The site on this STAS domain-containing protein from Geodermatophilaceae posed a mixed chemical problem. An exposed strand edge offered backbone hydrogen bonds, while the helix beside it presented greasy leucines among charged side chains. A binder had to bury the former without stranding the latter.

Target: MTAVTPPPAGTARTEVVVGDAGLICARGHLTSLGADLVRGTADRLRDSGHRRVVLDLRGVRGADDDALRILRELHSEFALAGGELLIRS

Starting 89-residue minibinder: PLRVPIGDVEQEFDSGEAFIEFVRIQSDWFIKMVRKAKSREKKEYWKKNLRDFLEYTREAAEIVARELNLDEEEAQRIFEEMEEAINSN

Structure prediction before any mutation:
Amino acid sequence: MTAVTPPPAGTARTEVVVGDAGLICARGHLTSLGADLVRGTADRLRDSGHRRVVLDLRGVRGADDDALRILRELHSEFALAGGELLIRS
Amino acid sequence: PLRVPIGDVEQEFDSGEAFIEFVRIQSDWFIKMVRKAKSREKKEYWKKNLRDFLEYTREAAEIVARELNLDEEEAQRIFEEMEEAINSN
Repeated sequence: MTAVTPPPAGTARTEVVVGDAGLICARGHLTSLGADLVRGTADRLRDSGHRRVVLDLRGVRGADDDALRILRELHSEFALAGGELLIRS
Repeated sequence: PLRVPIGDVEQEFDSGEAFIEFVRIQSDWFIKMVRKAKSREKKEYWKKNLRDFLEYTREAAEIVARELNLDEEEAQRIFEEMEEAINSN
């Protein structure tokens, strides 16, 4: 009665897949949490030596305003650090 | 590949070990954001995000550990370290 069961697979609002060579793919509705996880992943890839990170948003059909703000900030941070965040949308 | 639900996000990992490494890396990033925040409002925002993230990943880690026979003590130790970091910031 009081136990919380994790939701079944496939009920998430945001899906994130990290690919080879600095690729991050997102699908569905990009929530604030989804954007934070993308940001953390991108930052770690840059810190590990990926000057260029590709964020593939072509599977994203909507996004929270906060999520879009996070991605704009991330894009600027990459540029300031001498790297590149390529957003495909 | 292993699909792990983290709150309203589902993220794909190559293995259970990759998931645990991700939890540590992402938690360190949230702690960095707490430390960088200049106002109490922003610090509390990032602390809440970190607590939510750890709660979601703890639930997921229990599922992953059972299915992949991972060292549950090592996973639990990582979560305990992150909780201590929250309390000290």

The binder began with its second strand paired against target T14 and V16, and its first two helices covering target L33, D36 and L37. All structures and binding changes here were computed from modelled interfaces, and none was measured. Each mutant was built on the incumbent, the best design so far, and every swap names a binder residue.

## Mutant 1

Checked in silico, Q11->Y + N49->K looked like an upgrade and became the incumbent. On the binder's strand, Q11 had rested against target V16; tyrosine also reached V18 and L37 and hydrogen-bonded to T41. In the second helix, N49 had only grazed target D36, whereas lysine formed salt bridges to D36 and D66 and a hydrogen bond to S32. Binder Y45 also found target D66. Added burial and complementary charge were both plausible causes, but they arrived together.

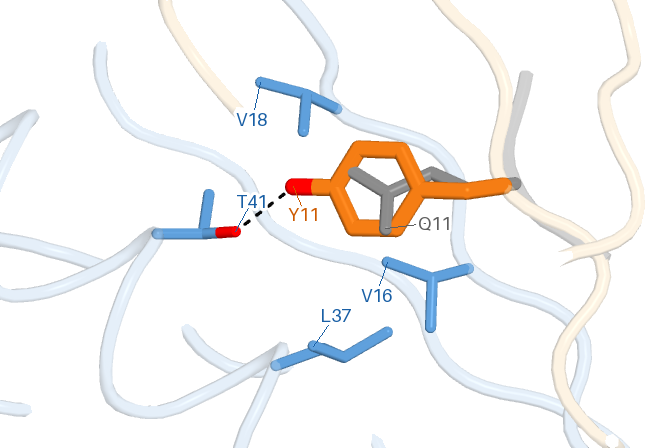
Q11->Y beside target V16, V18, L37 and T41, with the old side chain gray, the new one orange and target residues blue. The close-ups each come from a single predicted structure, whose polar contacts are dashed; the text goes by what most predictions agree on, which may be fewer bonds.

## Mutant 2

Under Q26->E + F30->M, predicted affinity fell sharply. In the first helix, Q26 had lain against target L37 and hydrogen-bonded to the D36 backbone. Glutamate traded these for a salt bridge to R39 and a bond to the G40 backbone. Methionine lost the phenylalanine's contact with target D36. The new charge pair apparently could not repay the lost packing.

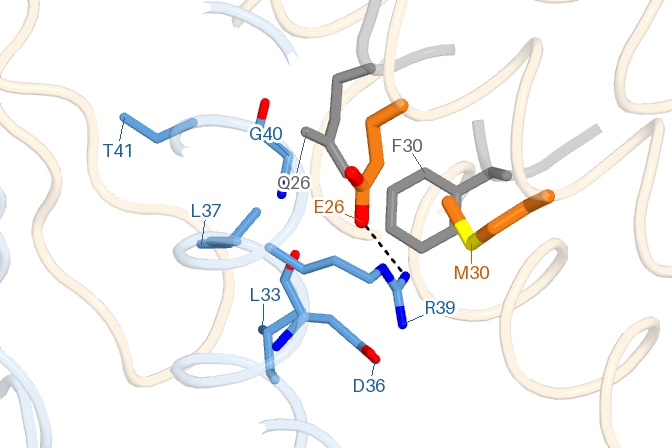
Q26->E + F30->M near target D36, L37, R39 and G40.

## Mutant 3

The computed outcome for Q26->M + K49->D, relative to the incumbent, was a loss. Methionine touched target L37 and G40 but lacked the glutamine's hydrogen bond. Aspartate gave up the lysine's salt bridges and put negative charge beside target D36, making repulsion a natural suspect, though it was not isolated.

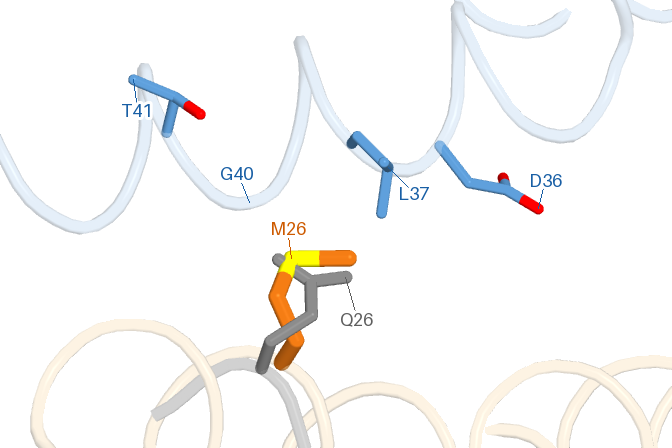
Q26->M near target D36, L37, G40 and T41.

## Mutant 4

The binder with Y56->W was expected to bind less avidly than the incumbent. Either ring, projecting from the second helix, lay against target L33, so the extra bulk bought no new partner. Binder Y45 lost its bond to target D66, perhaps through a small shift in seating, but the contacts gave no firm explanation.

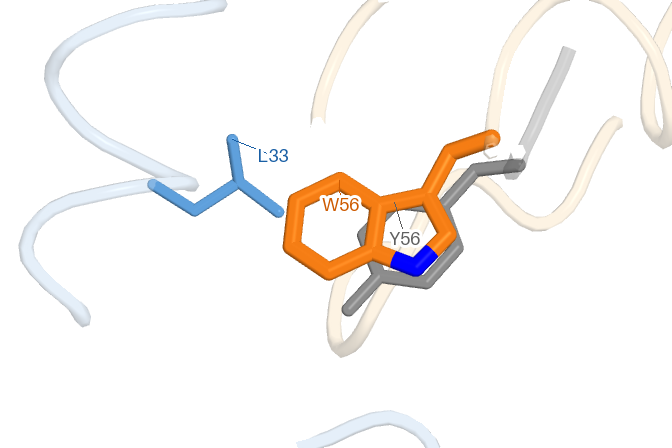
Y56->W beside target L33.

## Mutant 5

In the computational screen, F22->Y + K49->R was predicted to weaken binding greatly. In the first helix, tyrosine kept the phenylalanine's contact with target L37, bonded to its backbone and reached G40 and T41. Arginine retained the bridge to target D36 but lost S32 and D66, and binder E12 came unpaired from target V16. Positive charge alone may not have sufficed at 49, although the added hydroxyl at 22 could equally have been costly.

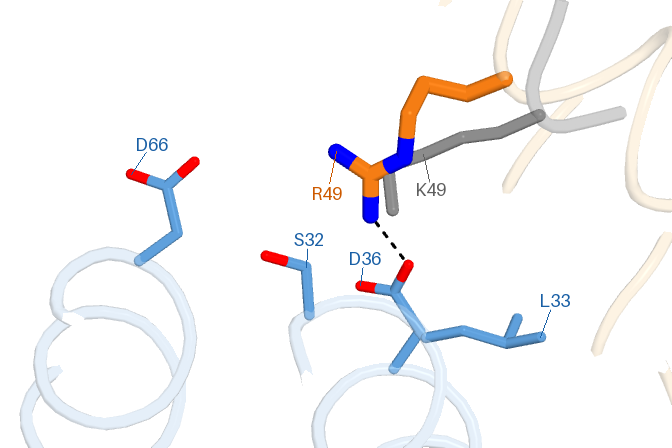
K49->R among target S32, D36 and D66.

## Mutant 6

The affinity prediction for W46->R came back essentially flat. This second-helix tryptophan had only brushed target D36, and arginine found no lasting partner despite the nearby acid. The position seemed peripheral.

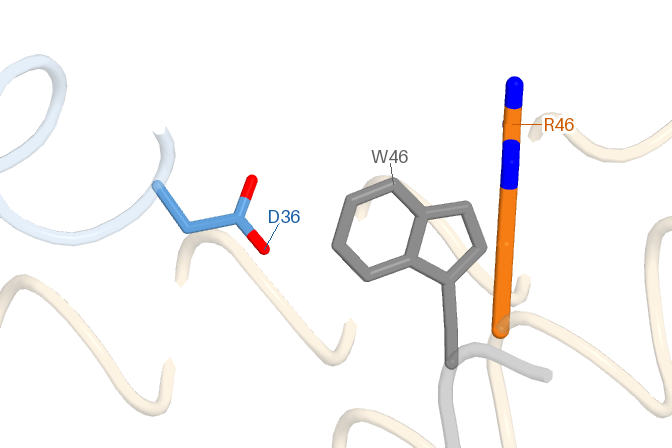
W46->R near target D36.

## Mutant 7

Modelled together, F30->Y + F53->R looked like a major downgrade. Tyrosine stayed against target D36 and added a hydrogen bond to it. Arginine, in the second helix, bridged to D36 and touched L33 but abandoned target L37, which F53 had covered. The bonds from binder E12 and Y45 also disappeared. Replacing a ring with a charge in this hydrophobic patch probably outweighed the new polar contacts.

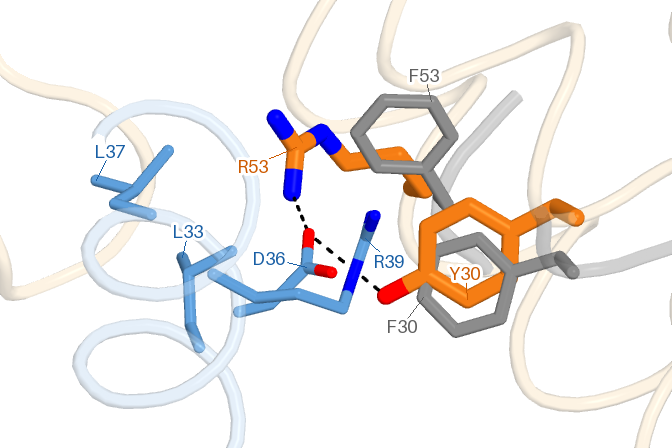
F30->Y + F53->R near target L33, D36 and L37, with the old binder laid onto the new pose.

## Mutant 8

With E12->I + F30->M, computed affinity dropped steeply. Isoleucine still touched target V17, but the backbone pairing between E12 and target V16 was gone. Methionine again failed to hold target D36. Both mutants carrying M30 had fared very poorly, casting suspicion on it without separating it from its companions.

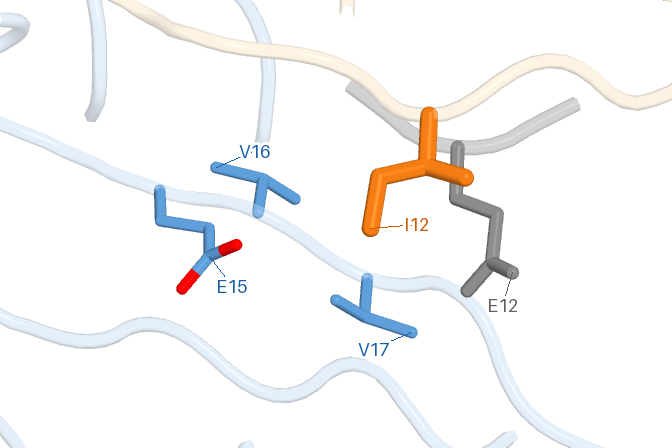
E12->I beside target E15, V16 and V17.

## Mutant 9

Against the incumbent, the predicted outcome for V9->E + W29->E was a heavy loss. Strand residue V9 had nestled among target T14, L33 and L37, while W29, in the first helix, had covered target D36 and R39. The mutant could not be placed reliably, so its contacts were unknown. Burying one carboxylate among leucines and bringing another toward D36 would both be expensive.

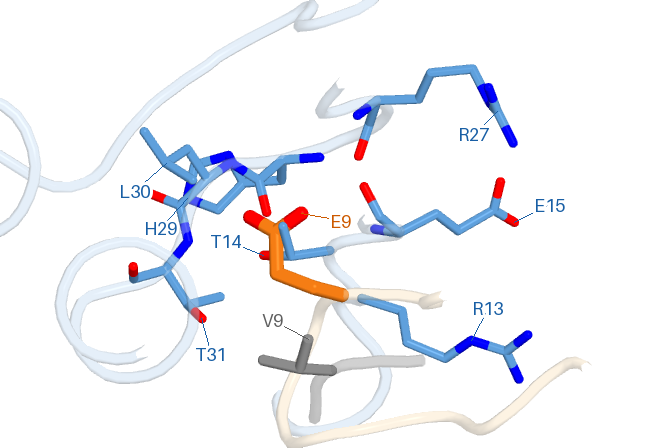
V9->E near target R13, T14 and T31, with the mutant laid onto the earlier design's pose.

## Mutant 10

The E21->Y binder was expected to bind about as avidly as the incumbent, which stayed in place. Both side chains merely skimmed target R44 from the first helix. Binder W29 and F30 picked up some packing, to no evident benefit.

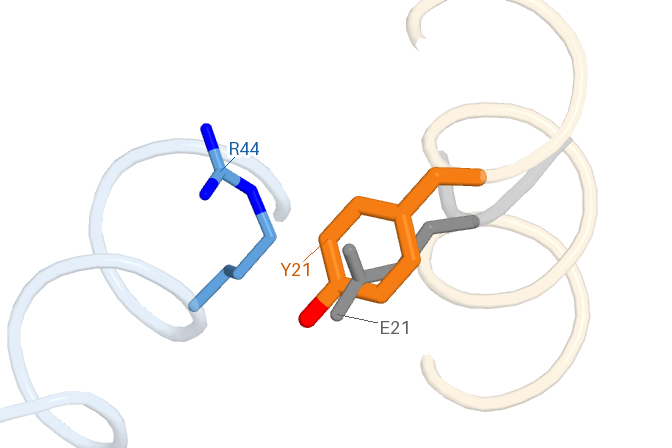
E21->Y near target R44.

## Mutant 11

The screen predicted that D8->Q would weaken binding. From the loop leading into the binder's pairing strand, aspartate had sat against target T31 and hydrogen-bonded to it. Glutamine preserved the backbone bond to target T14 but lost T31, suggesting that the shorter, charged side chain suited that hydroxyl better.

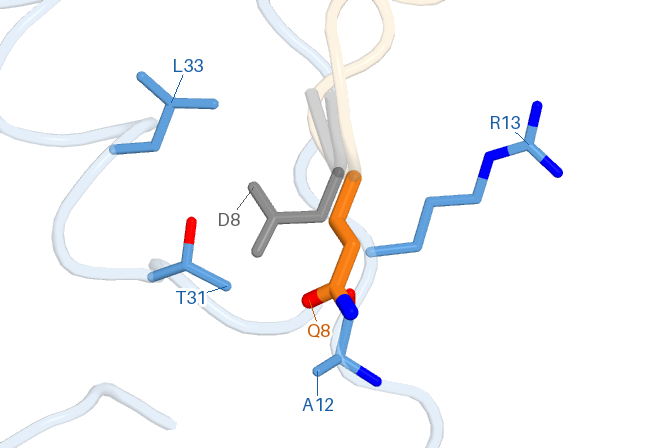
D8->Q near target R13 and T31.

## Mutant 12

For E21->K, modelled affinity registered no real change. The glutamate's faint contact with target R44 vanished. That even a charge reversal was tolerated argued that this position contributed little.

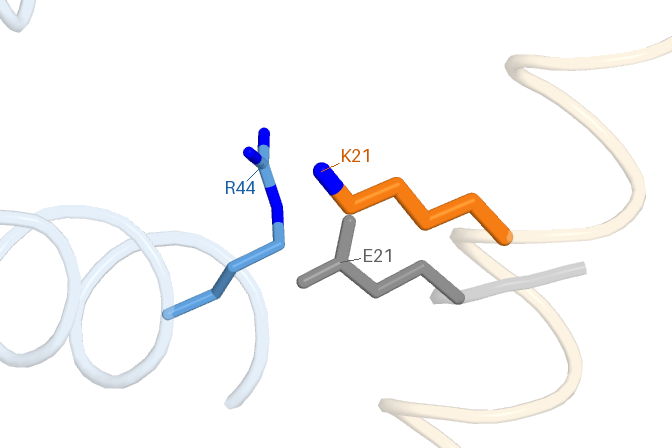
E21->K near target R44.

## Mutant 13

Tested in silico, E10->A looked like a major upgrade and became the incumbent. The glutamate had paired its backbone with target T14 and V16 while holding its carboxylate close to target E15. Alanine kept the pairing and settled against E15. Relief of charge repulsion was the likeliest explanation, and the predicted gain came even though binder E12 lost its backbone bond to target V16 and Y11 left target L37.

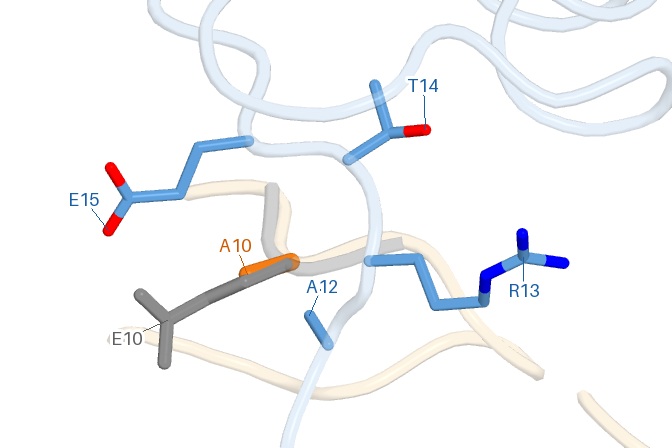
E10->A beside target R13, T14 and E15.

## Mutant 14

Under W29->Y, predicted affinity went down. Tyrosine kept the tryptophan's contact with target R39 and added a hydrogen bond to it, while binder E21 slipped off target R44. The contacts did not readily explain the decline; in this setting, the smaller ring may have covered less surface.

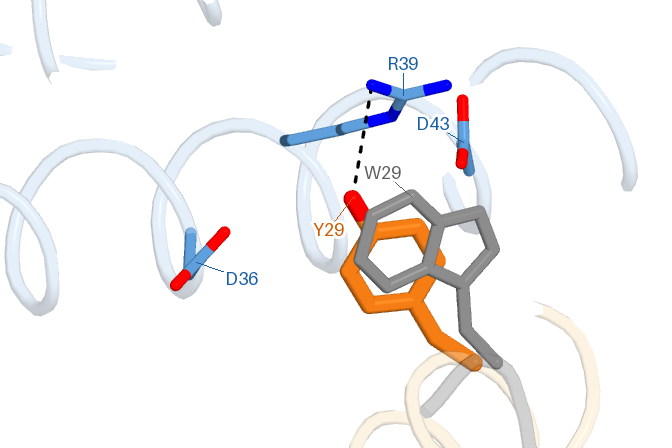
W29->Y near target D36, R39 and D43.

## Mutant 15

The computed result for V9->N + Q26->E was a large loss against the incumbent. Asparagine kept target T14 and bonded to T31 but let go of L33 and L37. Glutamate stayed against target L37 and hydrogen-bonded to T41, while binder Y11 lost its own bond to that threonine. Once more, polar gains seemed a poor exchange for hydrophobic packing, though either swap could have been responsible.

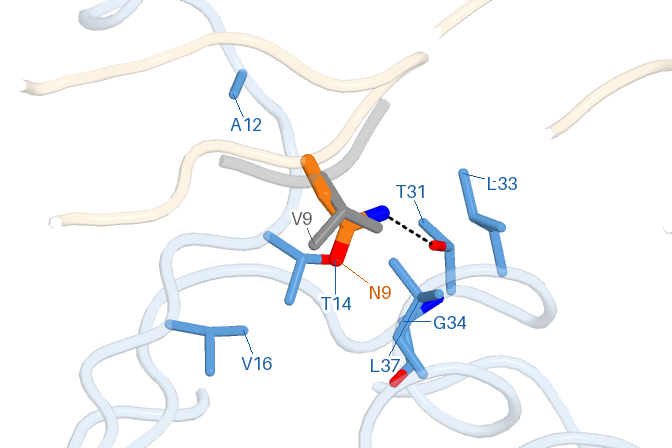
V9->N among target T14, T31, L33 and L37.

## Mutant 16

The binder with V9->I + E12->Q was predicted to bind less avidly than the incumbent. Isoleucine retained the valine's partners and added target G34, and glutamine leaned on target V17, which E12 had only brushed. However, neighbouring binder D8 lost its hold on target T31. The extra carbon at 9 may have nudged the loop away.

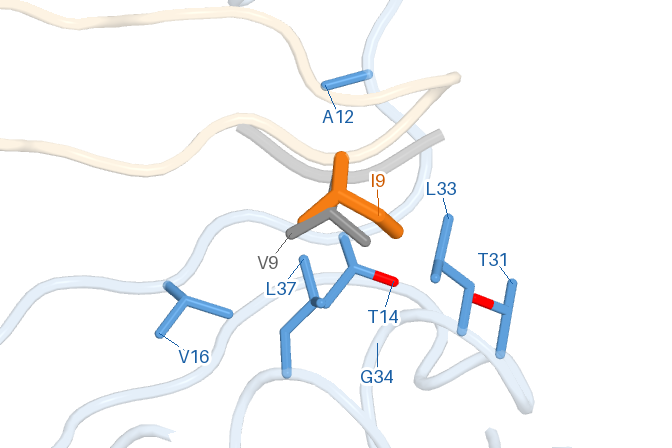
V9->I among target T14, T31, L33, G34 and L37.

## Mutant 17

In the screen, Y11->V + W29->Y was predicted to strengthen binding, and this mutant became the incumbent. Valine surrendered the tyrosine's bond to target T41 and only grazed V16. Where W29 had rested on target R39, Y29 now spanned D36, R39 and G40 and hydrogen-bonded to D36. Binder V9 reached target V16, and Q26 engaged target G40 and the L37 backbone.

Since W29->Y alone had been unfavourable, shrinking residue 11 perhaps let the first helix settle differently. Y11->V was never tried alone, so it might also have carried the gain itself.

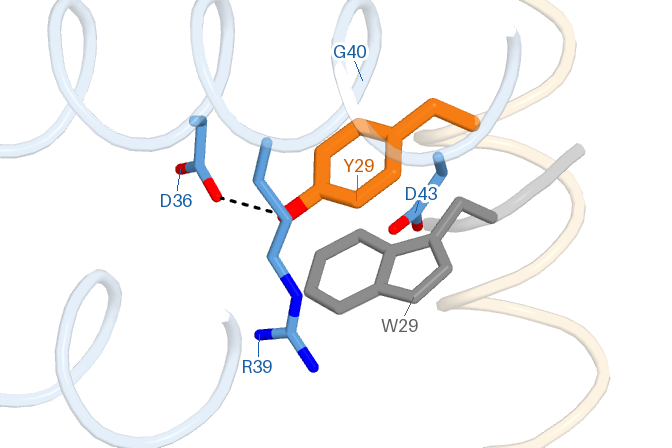
W29->Y among target D36, R39, G40 and D43.

## Mutant 18

The affinity prediction for F22->W + Y29->L came back far lower. Tryptophan touched target L37, just as phenylalanine had. Leucine kept target R39 and G40 but lost D36 entirely, and binder K32 lost its salt bridge to target D43. Crowding at 22 and the missing phenol at 29 were both credible causes.

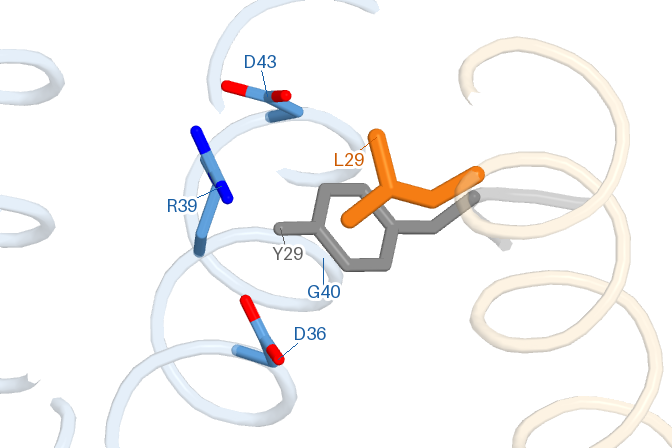
Y29->L among target D36, R39, G40 and D43.

## What the target wanted

The best design was mutant 17, which differed from the start by E10->A + Q11->V + W29->Y + N49->K. It had a confidently modelled interface and was predicted to bind far better than the starting binder.

Final sequence: PLRVPIGDVAVEFDSGEAFIEFVRIQSDYFIKMVRKAKSREKKEYWKKKLRDFLEYTREAAEIVARELNLDEEEAQRIFEEMEEAINSN

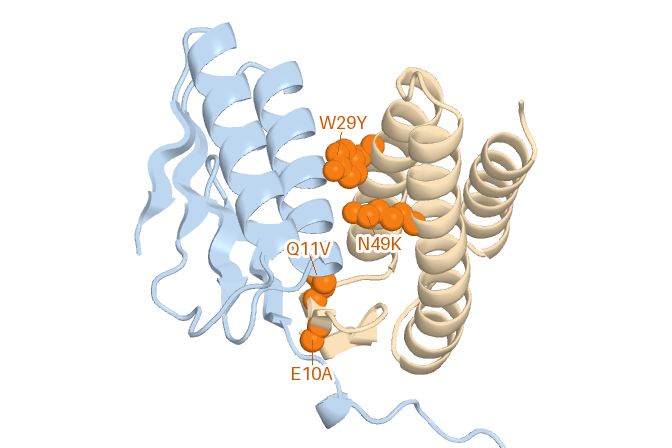
The final complex, with the target pale blue, the binder pale orange and side chains that differ from the start as orange spheres.

The predictions favoured a binder strand paired with target T14 and V16, carrying a short aspartate at 8 for target T31, a compact valine at 9 and a small, neutral residue at 10 opposite target E15. Around target L33 and L37, they favoured keeping binder F22, F53 and Y56, with neutral Q26 supplying packing and hydrogen bonds. Target D36 was best served by binder F30, by Y29 when accompanied by V11, and by a lysine at 49 that also reached target S32 and D66. Binder positions 21 and 46 tolerated the swaps tried.

The predictions disfavoured acids facing target E15 or D36, polar replacements for the hydrophobes at 9 and 53, and extra bulk against the leucines, though much of that evidence came from paired swaps. New hydrogen bonds and salt bridges were no guarantee of improvement, and the clearest predicted gain from a single swap came from removing an ill-placed charge.